A tyrosine on a strand of a bacterial integron gene cassette protein lay at the centre of this site, with heavy-chain loops of an antibody Fv gathered around it.

Target sequence: MITKIKAPVSVISVYDHKKRVFRPSAVIWEGRRYKIVKLGYHHAFRTGKTFFHVFSAASETVYFKLVLNTDNLSWEVEEISDGQAD

Starting antibody: VH: QVQLQESGPGLVKPSETLSLTCTVSGGSISSDNYQWGWIRQPPGKGLEWIGSILSSGFRHYNPSLKSRVTISVDTSKNQFSLKMNSMTAADTAVYYCARNKSGGGEYFINLGNVSFAYWGQGTLVTVSS VL: QSALTQPPSVSGAPGQRVAISCTGSSANSDYSSNFHWYQQLPRTAPKLLIYGNKPRPSGVPDRFSGSQSGTSASLVITGLQPEDEADYFCQSFLPRIDKIVFGTGTKVTVL

Co-folded model of the target and the binder:
């Protein structure tokens, strides 16, 4: 089931300088912490002068579509899914 | 080397649902986080991307088709599938399944780098009464 | 209504050079999007010729070369051979419309 949401979300992220990897490591959504164990797609787009980065990432049970605003480093969740076909 | 083969009905009635399966051999869907795609080509015309699914279950759909498309993976059968609702004559095309060149490993798959390196032979789907 | 436009056809004699353009809109200049190219022989599936603007998969002759400039890309075939007569498609990801897009296609005719 896919639920489309545009809501603020807390993200714990890591930059590993040796591997040159930026990744969300956990998402805190509705009081629950989801450890990210799968990485999916990444892309960026621009609205006006602001760049946004879009990440697909998943815990063991929940798939997230996360959007980072690079102006203020704030995160939103755009989609939440259980990974099953609809 | 990995091989892909489409299967499903060649004829679909208008308003009905198309179901296609792509069977993967010579490699495992779950061996890496690959992108598995569906692309179609109306007779005598160009290629249209329908959507994709990663081995890990992340989905990405063509926005103009998204409302009637579902793509799924079944790792136990080493298959991925396309379901497209509300078929019309405009949906008559050869349907291809395909895989990208490289898996994601421990990195994100950057959408700007996605190409389709392995293709099935294609299956013609005609939408007619 | 593809966002990637190619000439409908180009032609050349054996041994000649042909070039195929793939033109995107200026809105497709977002960083991180590369161009890929496919050859499609009659009644066959497309075959990847060029990925990431320039690299060739194993088995693709070096007479096929790709390049990118701004929002546009080009495929060049040198030493044109009769077996190069086919349709050619570019492909990229267009962030503004969140879509993987194939170009309009170019038929190469060998005279």

All structures and outcomes here were computed, and no affinity was measured. Numbering runs sequentially along each chain, and residues not marked heavy-chain or light-chain belong to the target.

The central tyrosine was Y41. Heavy-chain CDR-H3 formed backbone hydrogen bonds with G40 and H42 on either side of it, while the light chain lay near H43 to F45. Each variant was made from, and compared with, the best design so far.

Light-chain P95G replaced a CDR-L3 proline that only grazed H43, A44 and F45. The mutation was expected to enhance affinity and was carried forward. Glycine grazed the same residues, so the contacts did not explain the gain, though removing the proline ring may have let the loop settle more comfortably.

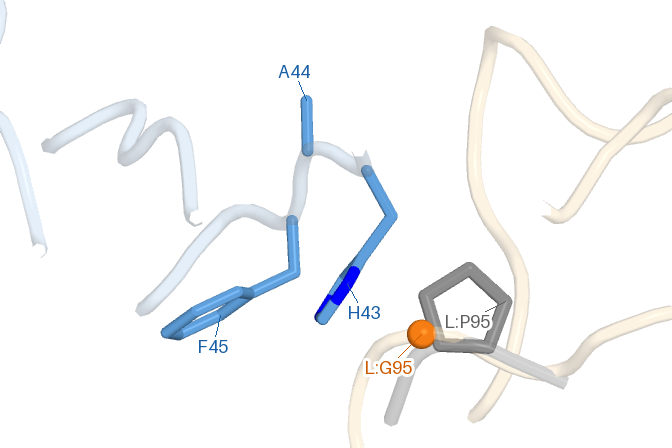
Light-chain P95G beside H43, A44 and F45, with the old side chain in gray, the new in orange and target residues in blue. Dashes in these pictures mark polar contacts in a single prediction; the text goes by what most predictions agree on, which may be fewer bonds.

Heavy-chain S52Y and F108W enlarged a CDR-H2 serine at the fringe of Y41 and a CDR-H3 phenylalanine packed against P24, L39 to H42, and F55. The variant was expected to be a much weaker binder. It could not be placed reliably on the target. Either larger ring might have crowded the interface.

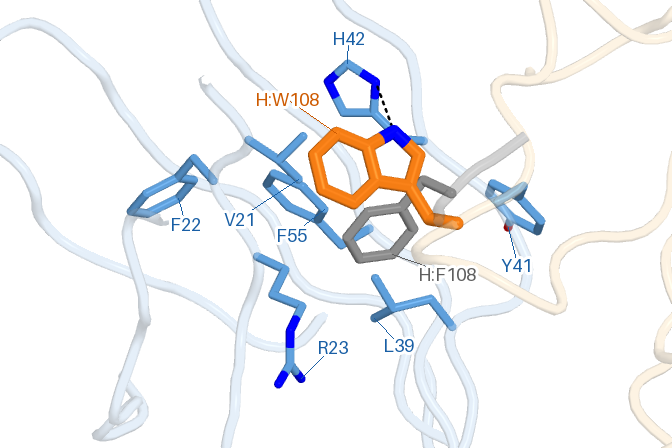
Heavy-chain F108W with V21 to R23, L39, Y41, H42 and F55.

Heavy-chain L111H was paired with light-chain S32I. The CDR-H3 leucine had rested on Y41 and H43 and shared backbone hydrogen bonding with H42, while the CDR-L1 serine had just brushed A44. The pair was predicted to be severely damaging. Histidine only skimmed Y41 and H42, isoleucine made no lasting contact, and the antibody shifted, rearranging the hydrogen bonds of CDR-H1 and CDR-H2. A polar ring probably fitted the leucine's place poorly, although the light-chain mutation may have contributed.

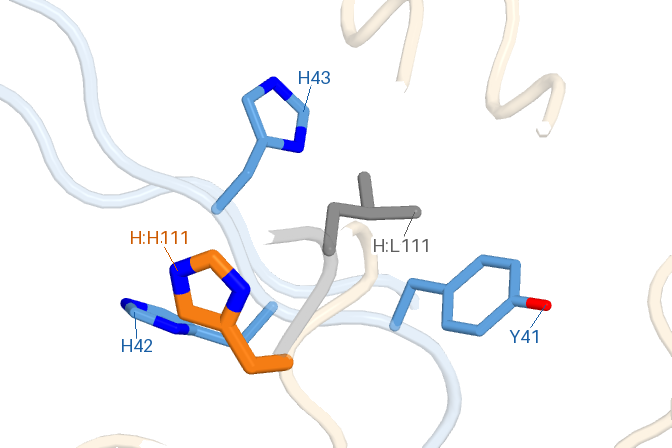
Heavy-chain L111H against Y41, H42 and H43.

Heavy-chain N110Y put an aromatic ring on a CDR-H3 position that had been in marginal contact with H42. It scored below the best design so far. Tyrosine packed on H42 and H43, but framework heavy-chain T70 lost its contact with A85. Accommodating the ring may have cost some fit elsewhere.

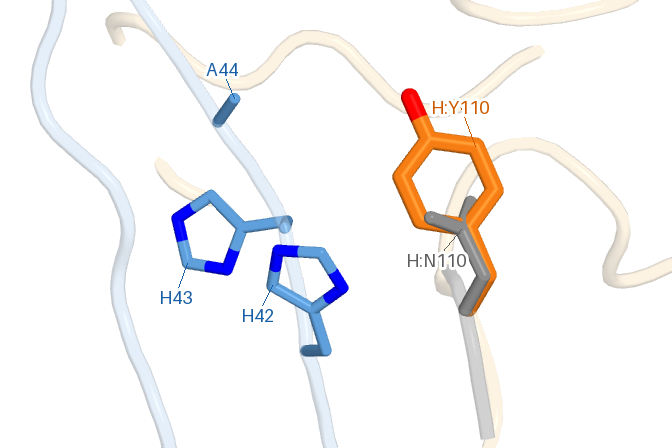
Heavy-chain N110Y near H42, H43 and A44.

Heavy-chain F58H and F108L altered two broadly packed phenylalanines. The first, in CDR-H2, covered K38 to Y41, S56 to A58, and Y63, and the second spanned P24, L39 to H42, and F55. The mutations were expected to reduce affinity sharply. No dependable binding arrangement emerged, plausibly because a polar ring and a smaller aliphatic group could not cover the same surfaces.

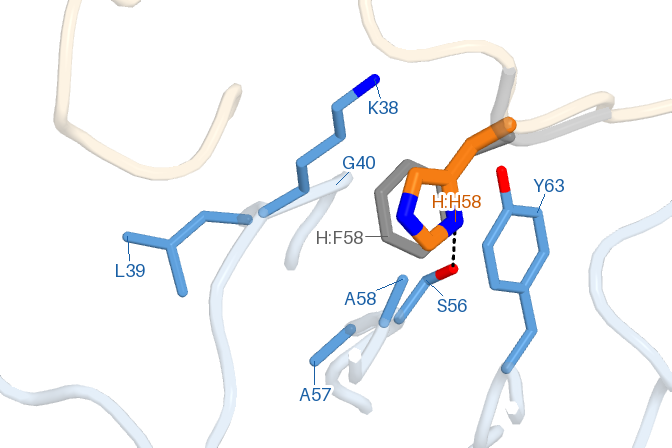
Heavy-chain F58H with K38 to G40, S56 to A58, and Y63.

Heavy-chain F58G removed the ring from that same CDR-H2 patch, while light-chain R96S shortened a CDR-L3 arginine that lay against F45 and R46 and hydrogen-bonded to the R46 backbone. This variant scored far below the best design so far. Its position on the target was uncertain. Both mutations stripped away contacting side chains, so either could have been responsible.

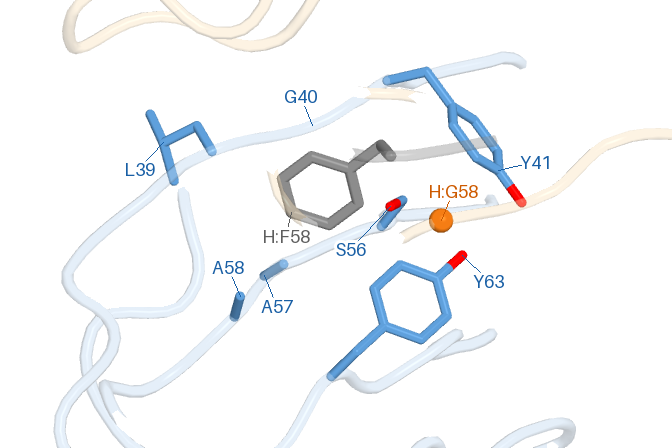
Heavy-chain F58G with L39 to Y41, S56 to A58, and Y63.

Heavy-chain F58Y and F108Y added a hydroxyl to each of the phenylalanines packed around L39 to Y41. The combination was predicted to be highly damaging. Again there was no reliable model of the complex. At least one ring may have lacked room, or a hydrogen-bond partner, for a polar tip.

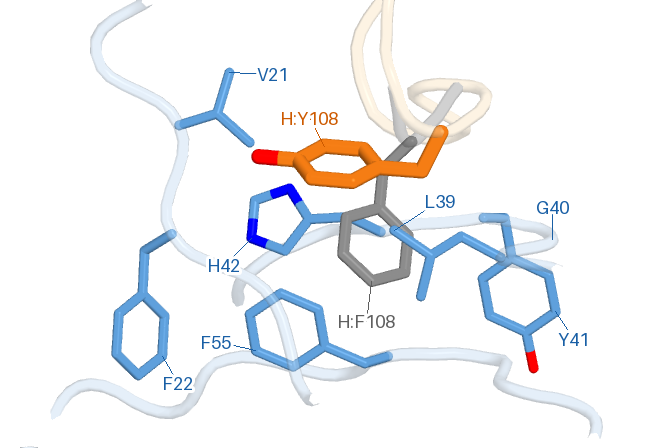
Heavy-chain F108Y with V21, F22, L39 to H42, and F55.

Heavy-chain L111V shortened the leucine lying on Y41 and H43. This single mutation was expected to reduce affinity greatly. Valine kept that packing and the backbone bonding to H42, and light-chain R96 and D98 gained hydrogen bonds to T47 and H43, respectively. However, heavy-chain N33 lost its bond to the L39 backbone, and heavy-chain Q35 lost its hold on Y41. Leucine's length and shape may have helped seat the neighbouring loops.

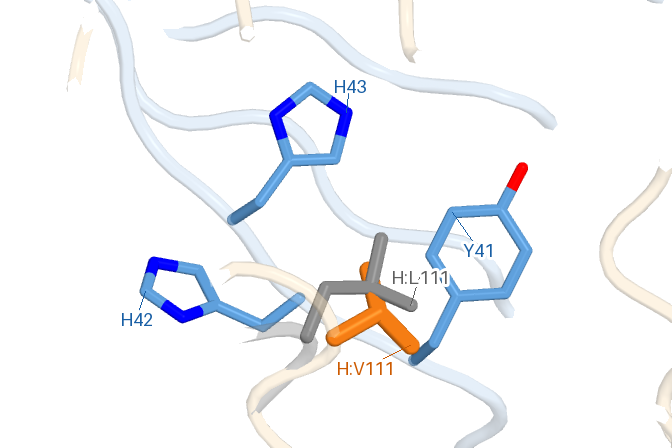
Heavy-chain L111V against Y41, H42 and H43.

Heavy-chain Q35L and I109V changed two residues that packed on Y41. The CDR-H1 glutamine also hydrogen-bonded to it, and the CDR-H3 isoleucine paired its backbone with G40 and H42. The variant was expected to be a stronger binder and became the best design so far. Leucine packed on Y41 without the hydrogen bond, valine kept the backbone pairing but not the packing, and heavy-chain F58 gained a backbone hydrogen bond to Y41. The tyrosine may have settled better between its new neighbours, but neither mutation could be credited alone.

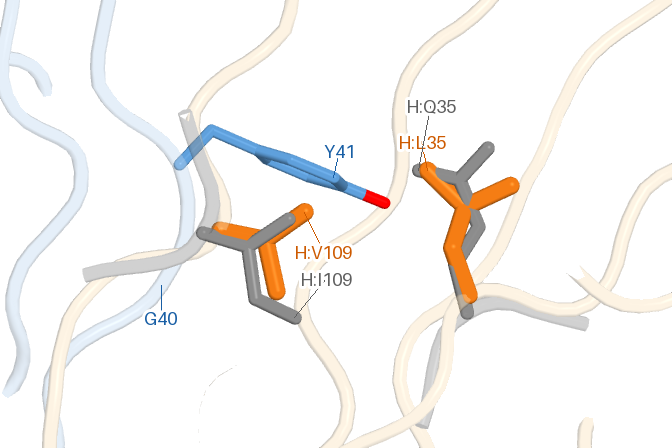
Heavy-chain I109V and Q35L around G40 and Y41.

Light-chain G95Q put a side chain back on the position skirting H43, A44 and F45. It scored far below the best design so far. Glutamine packed on F45, but heavy-chain S56 and R59 lost their hydrogen bonds to Y63 and G83, respectively. The added bulk may have tilted the antibody and loosened CDR-H2.

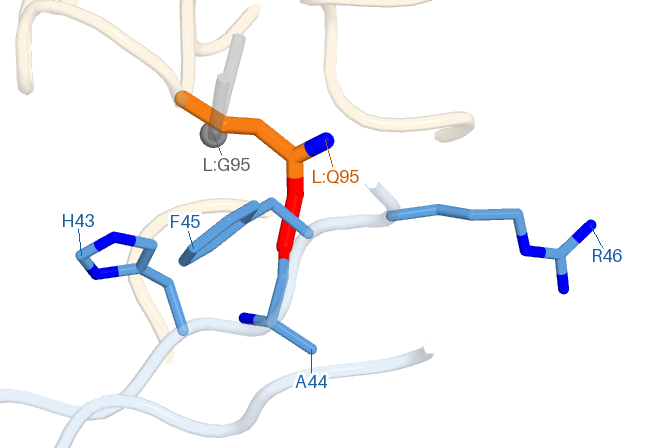
Light-chain G95Q beside H43 to R46.

Heavy-chain I53L and F58Y both fell in CDR-H2. The isoleucine had hardly reached Y41, whereas the phenylalanine had covered its broad patch and bonded to Y41 through its backbone. The variant was expected to be a far weaker binder. Leucine had no persistent contact, and tyrosine retained only the packing on the target's S56 and Y63. New hydrogen bonds from heavy-chain N33 to G40 and light-chain D98 to H43 did not compensate. The hydroxyl may have displaced the ring, or the leucine may have reshaped the loop.

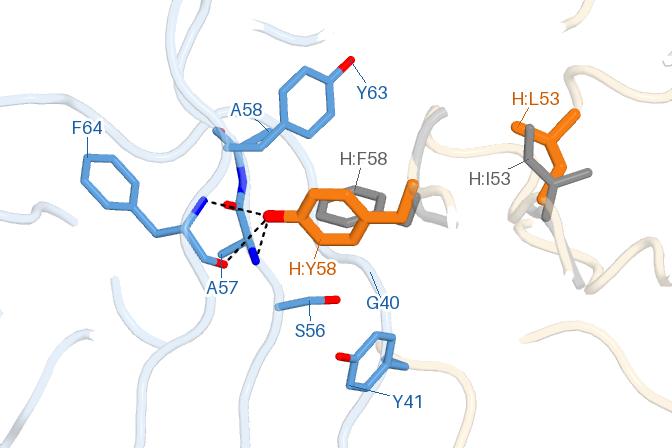
Heavy-chain F58Y and I53L with G40, Y41, S56 to A58, and Y63.

Heavy-chain N110E and light-chain D98E replaced an asparagine that by then hydrogen-bonded to H42 and a CDR-L3 aspartate that formed a salt bridge with K65. The pair was predicted to be advantageous, and both mutations were kept. The heavy-chain glutamate bonded to and packed on H42. The light-chain glutamate did the same with H43 and preserved the salt bridge, despite approaching the like-charged E78. Heavy-chain V109 now packed on Y41, and light-chain G95 gained a backbone hydrogen bond to H43. The longer side chains probably reached the histidines more easily.

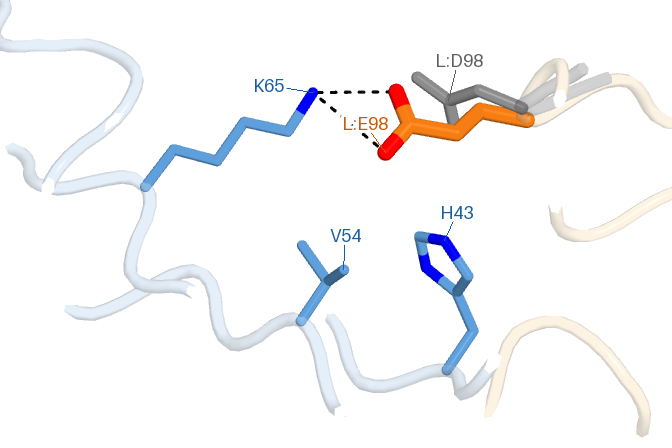
Light-chain D98E with H43, V54 and K65.

Light-chain G95F replaced the glycine whose backbone now bonded to H43. The mutation was expected to reduce affinity. Phenylalanine packed on H43 and F45, but the hydrogen bond was gone. Glycine's flexibility seemed more useful than extra packing, although size alone could not explain why glutamine had suffered the larger penalty.

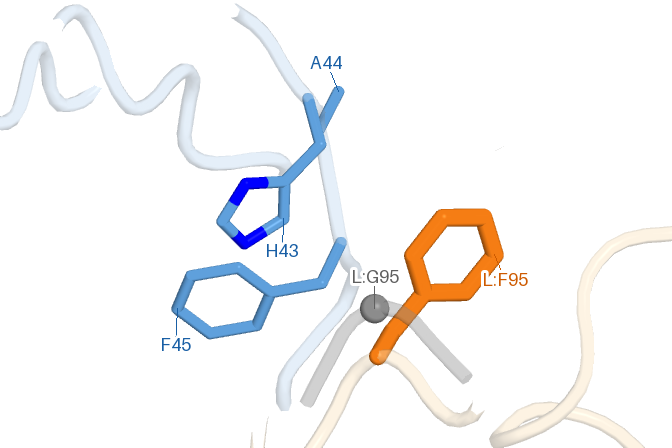
Light-chain G95F beside H43, A44 and F45.

Heavy-chain L35Y and F108Q exchanged a leucine now only glancing Y41 and the phenylalanine packed on R23, P24, L39 to H42, and F55. The variant scored below the best design so far. Tyrosine found no stable contact. Glutamine packed only on Y41 and H42 but bonded to the F22 backbone, while heavy-chain Y107 gained a hydrogen bond to D16 and packing on R23. These contacts may have partly offset the missing ring.

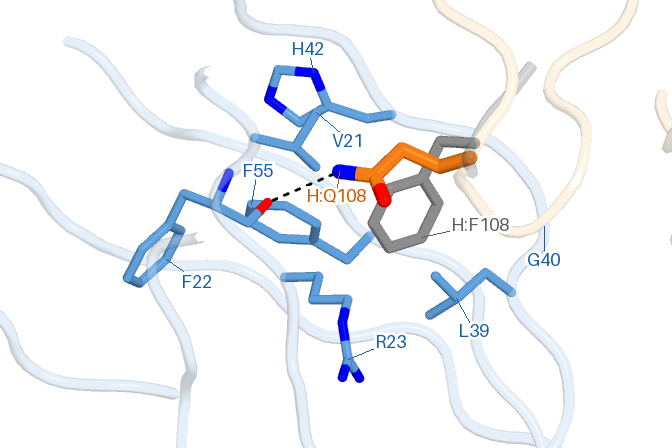
Heavy-chain F108Q with V21 to R23, L39, G40, H42 and F55.

Heavy-chain R59L and E110Q removed two charges. The CDR-H2 arginine had bonded to the G83 backbone and packed on A85, and the glutamate had bonded to and packed on H42. The pair was predicted to be tolerated, with essentially no change, and was not carried forward. Leucine merely brushed Y41, while glutamine reproduced the glutamate's contacts. Unless opposing effects cancelled, neither the arginine's contacts nor the glutamate's charge was essential.

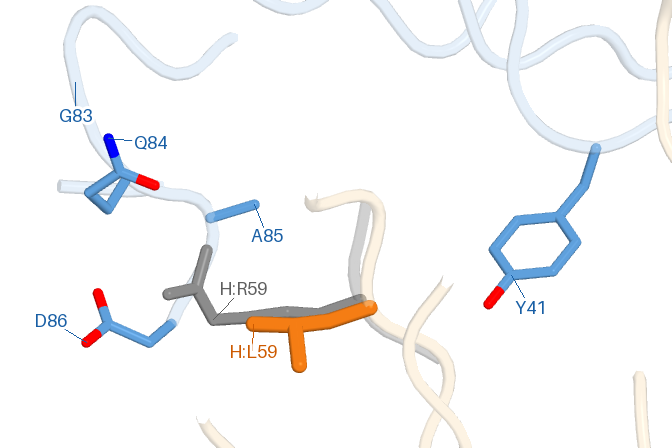
Heavy-chain R59L with Y41 and G83 to D86.

Heavy-chain V109K and light-chain E98T changed the valine that packed on Y41 and paired with G40 and H42, along with the glutamate that engaged H43 and K65. The mutations were expected to reduce affinity drastically. The model gave no trustworthy placement. Lysine may have brought an unpaired charge into the centre of the interface, and the short, neutral threonine could not form the salt bridge, but their effects were not separable.

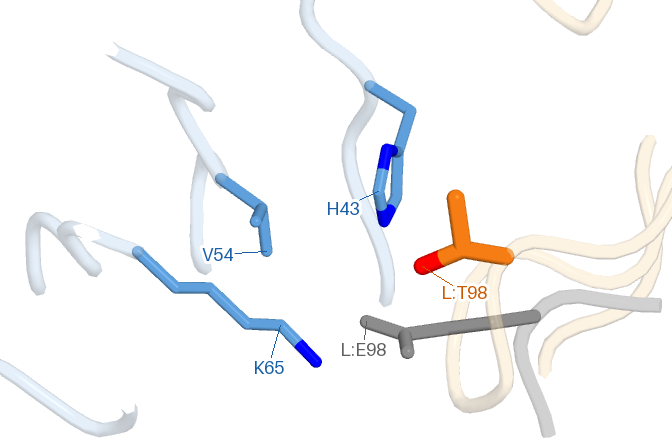
Light-chain E98T with H43, V54 and K65.

The best design overall carried heavy-chain Q35L, I109V and N110E with light-chain P95G and D98E. Its interface was modelled with confidence, and it was expected to be a much stronger binder than the starting antibody.

Final antibody: VH: QVQLQESGPGLVKPSETLSLTCTVSGGSISSDNYLWGWIRQPPGKGLEWIGSILSSGFRHYNPSLKSRVTISVDTSKNQFSLKMNSMTAADTAVYYCARNKSGGGEYFVELGNVSFAYWGQGTLVTVSS VL: QSALTQPPSVSGAPGQRVAISCTGSSANSDYSSNFHWYQQLPRTAPKLLIYGNKPRPSGVPDRFSGSQSGTSASLVITGLQPEDEADYFCQSFLGRIEKIVFGTGTKVTVL

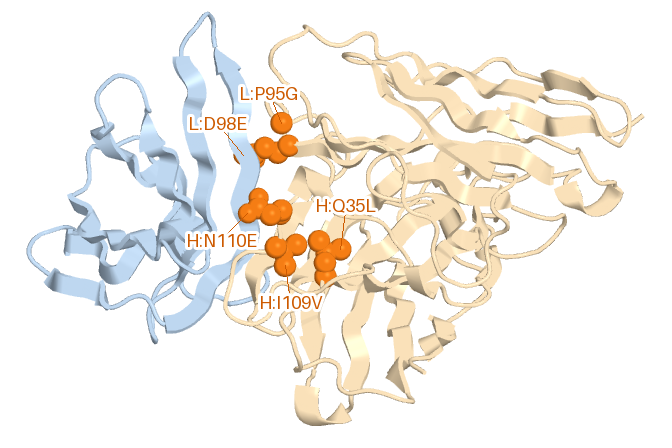
The whole final complex, with the target in pale blue, the antibody in pale orange and side chains that differ from the start as orange spheres.

The predictions favored a binder that paired its CDR-H3 backbone with G40 and H42 and surrounded Y41 with well-fitted nonpolar side chains. That meant leucine at heavy-chain 111, a small branched hydrophobe at heavy-chain 109, and phenylalanines at heavy-chain 58 and 108, packed toward Y63 and F55, respectively. Every variant that replaced either phenylalanine fared worse, though each carried a second mutation.

Around the histidines, the predictions favored polar side chains with enough reach: glutamate or glutamine at heavy-chain 110 for H42, and glutamate at light-chain 98 for H43 and K65. Glycine was preferred at light-chain 95, where its backbone could bond to H43. The changes to avoid were bulk at light-chain 95, tyrosine at heavy-chain 110, a shorter side chain at heavy-chain 111 and, less certainly, new polarity or charge in the packing around Y41. Extra local contacts did not improve predicted binding when they came at the expense of the fit elsewhere.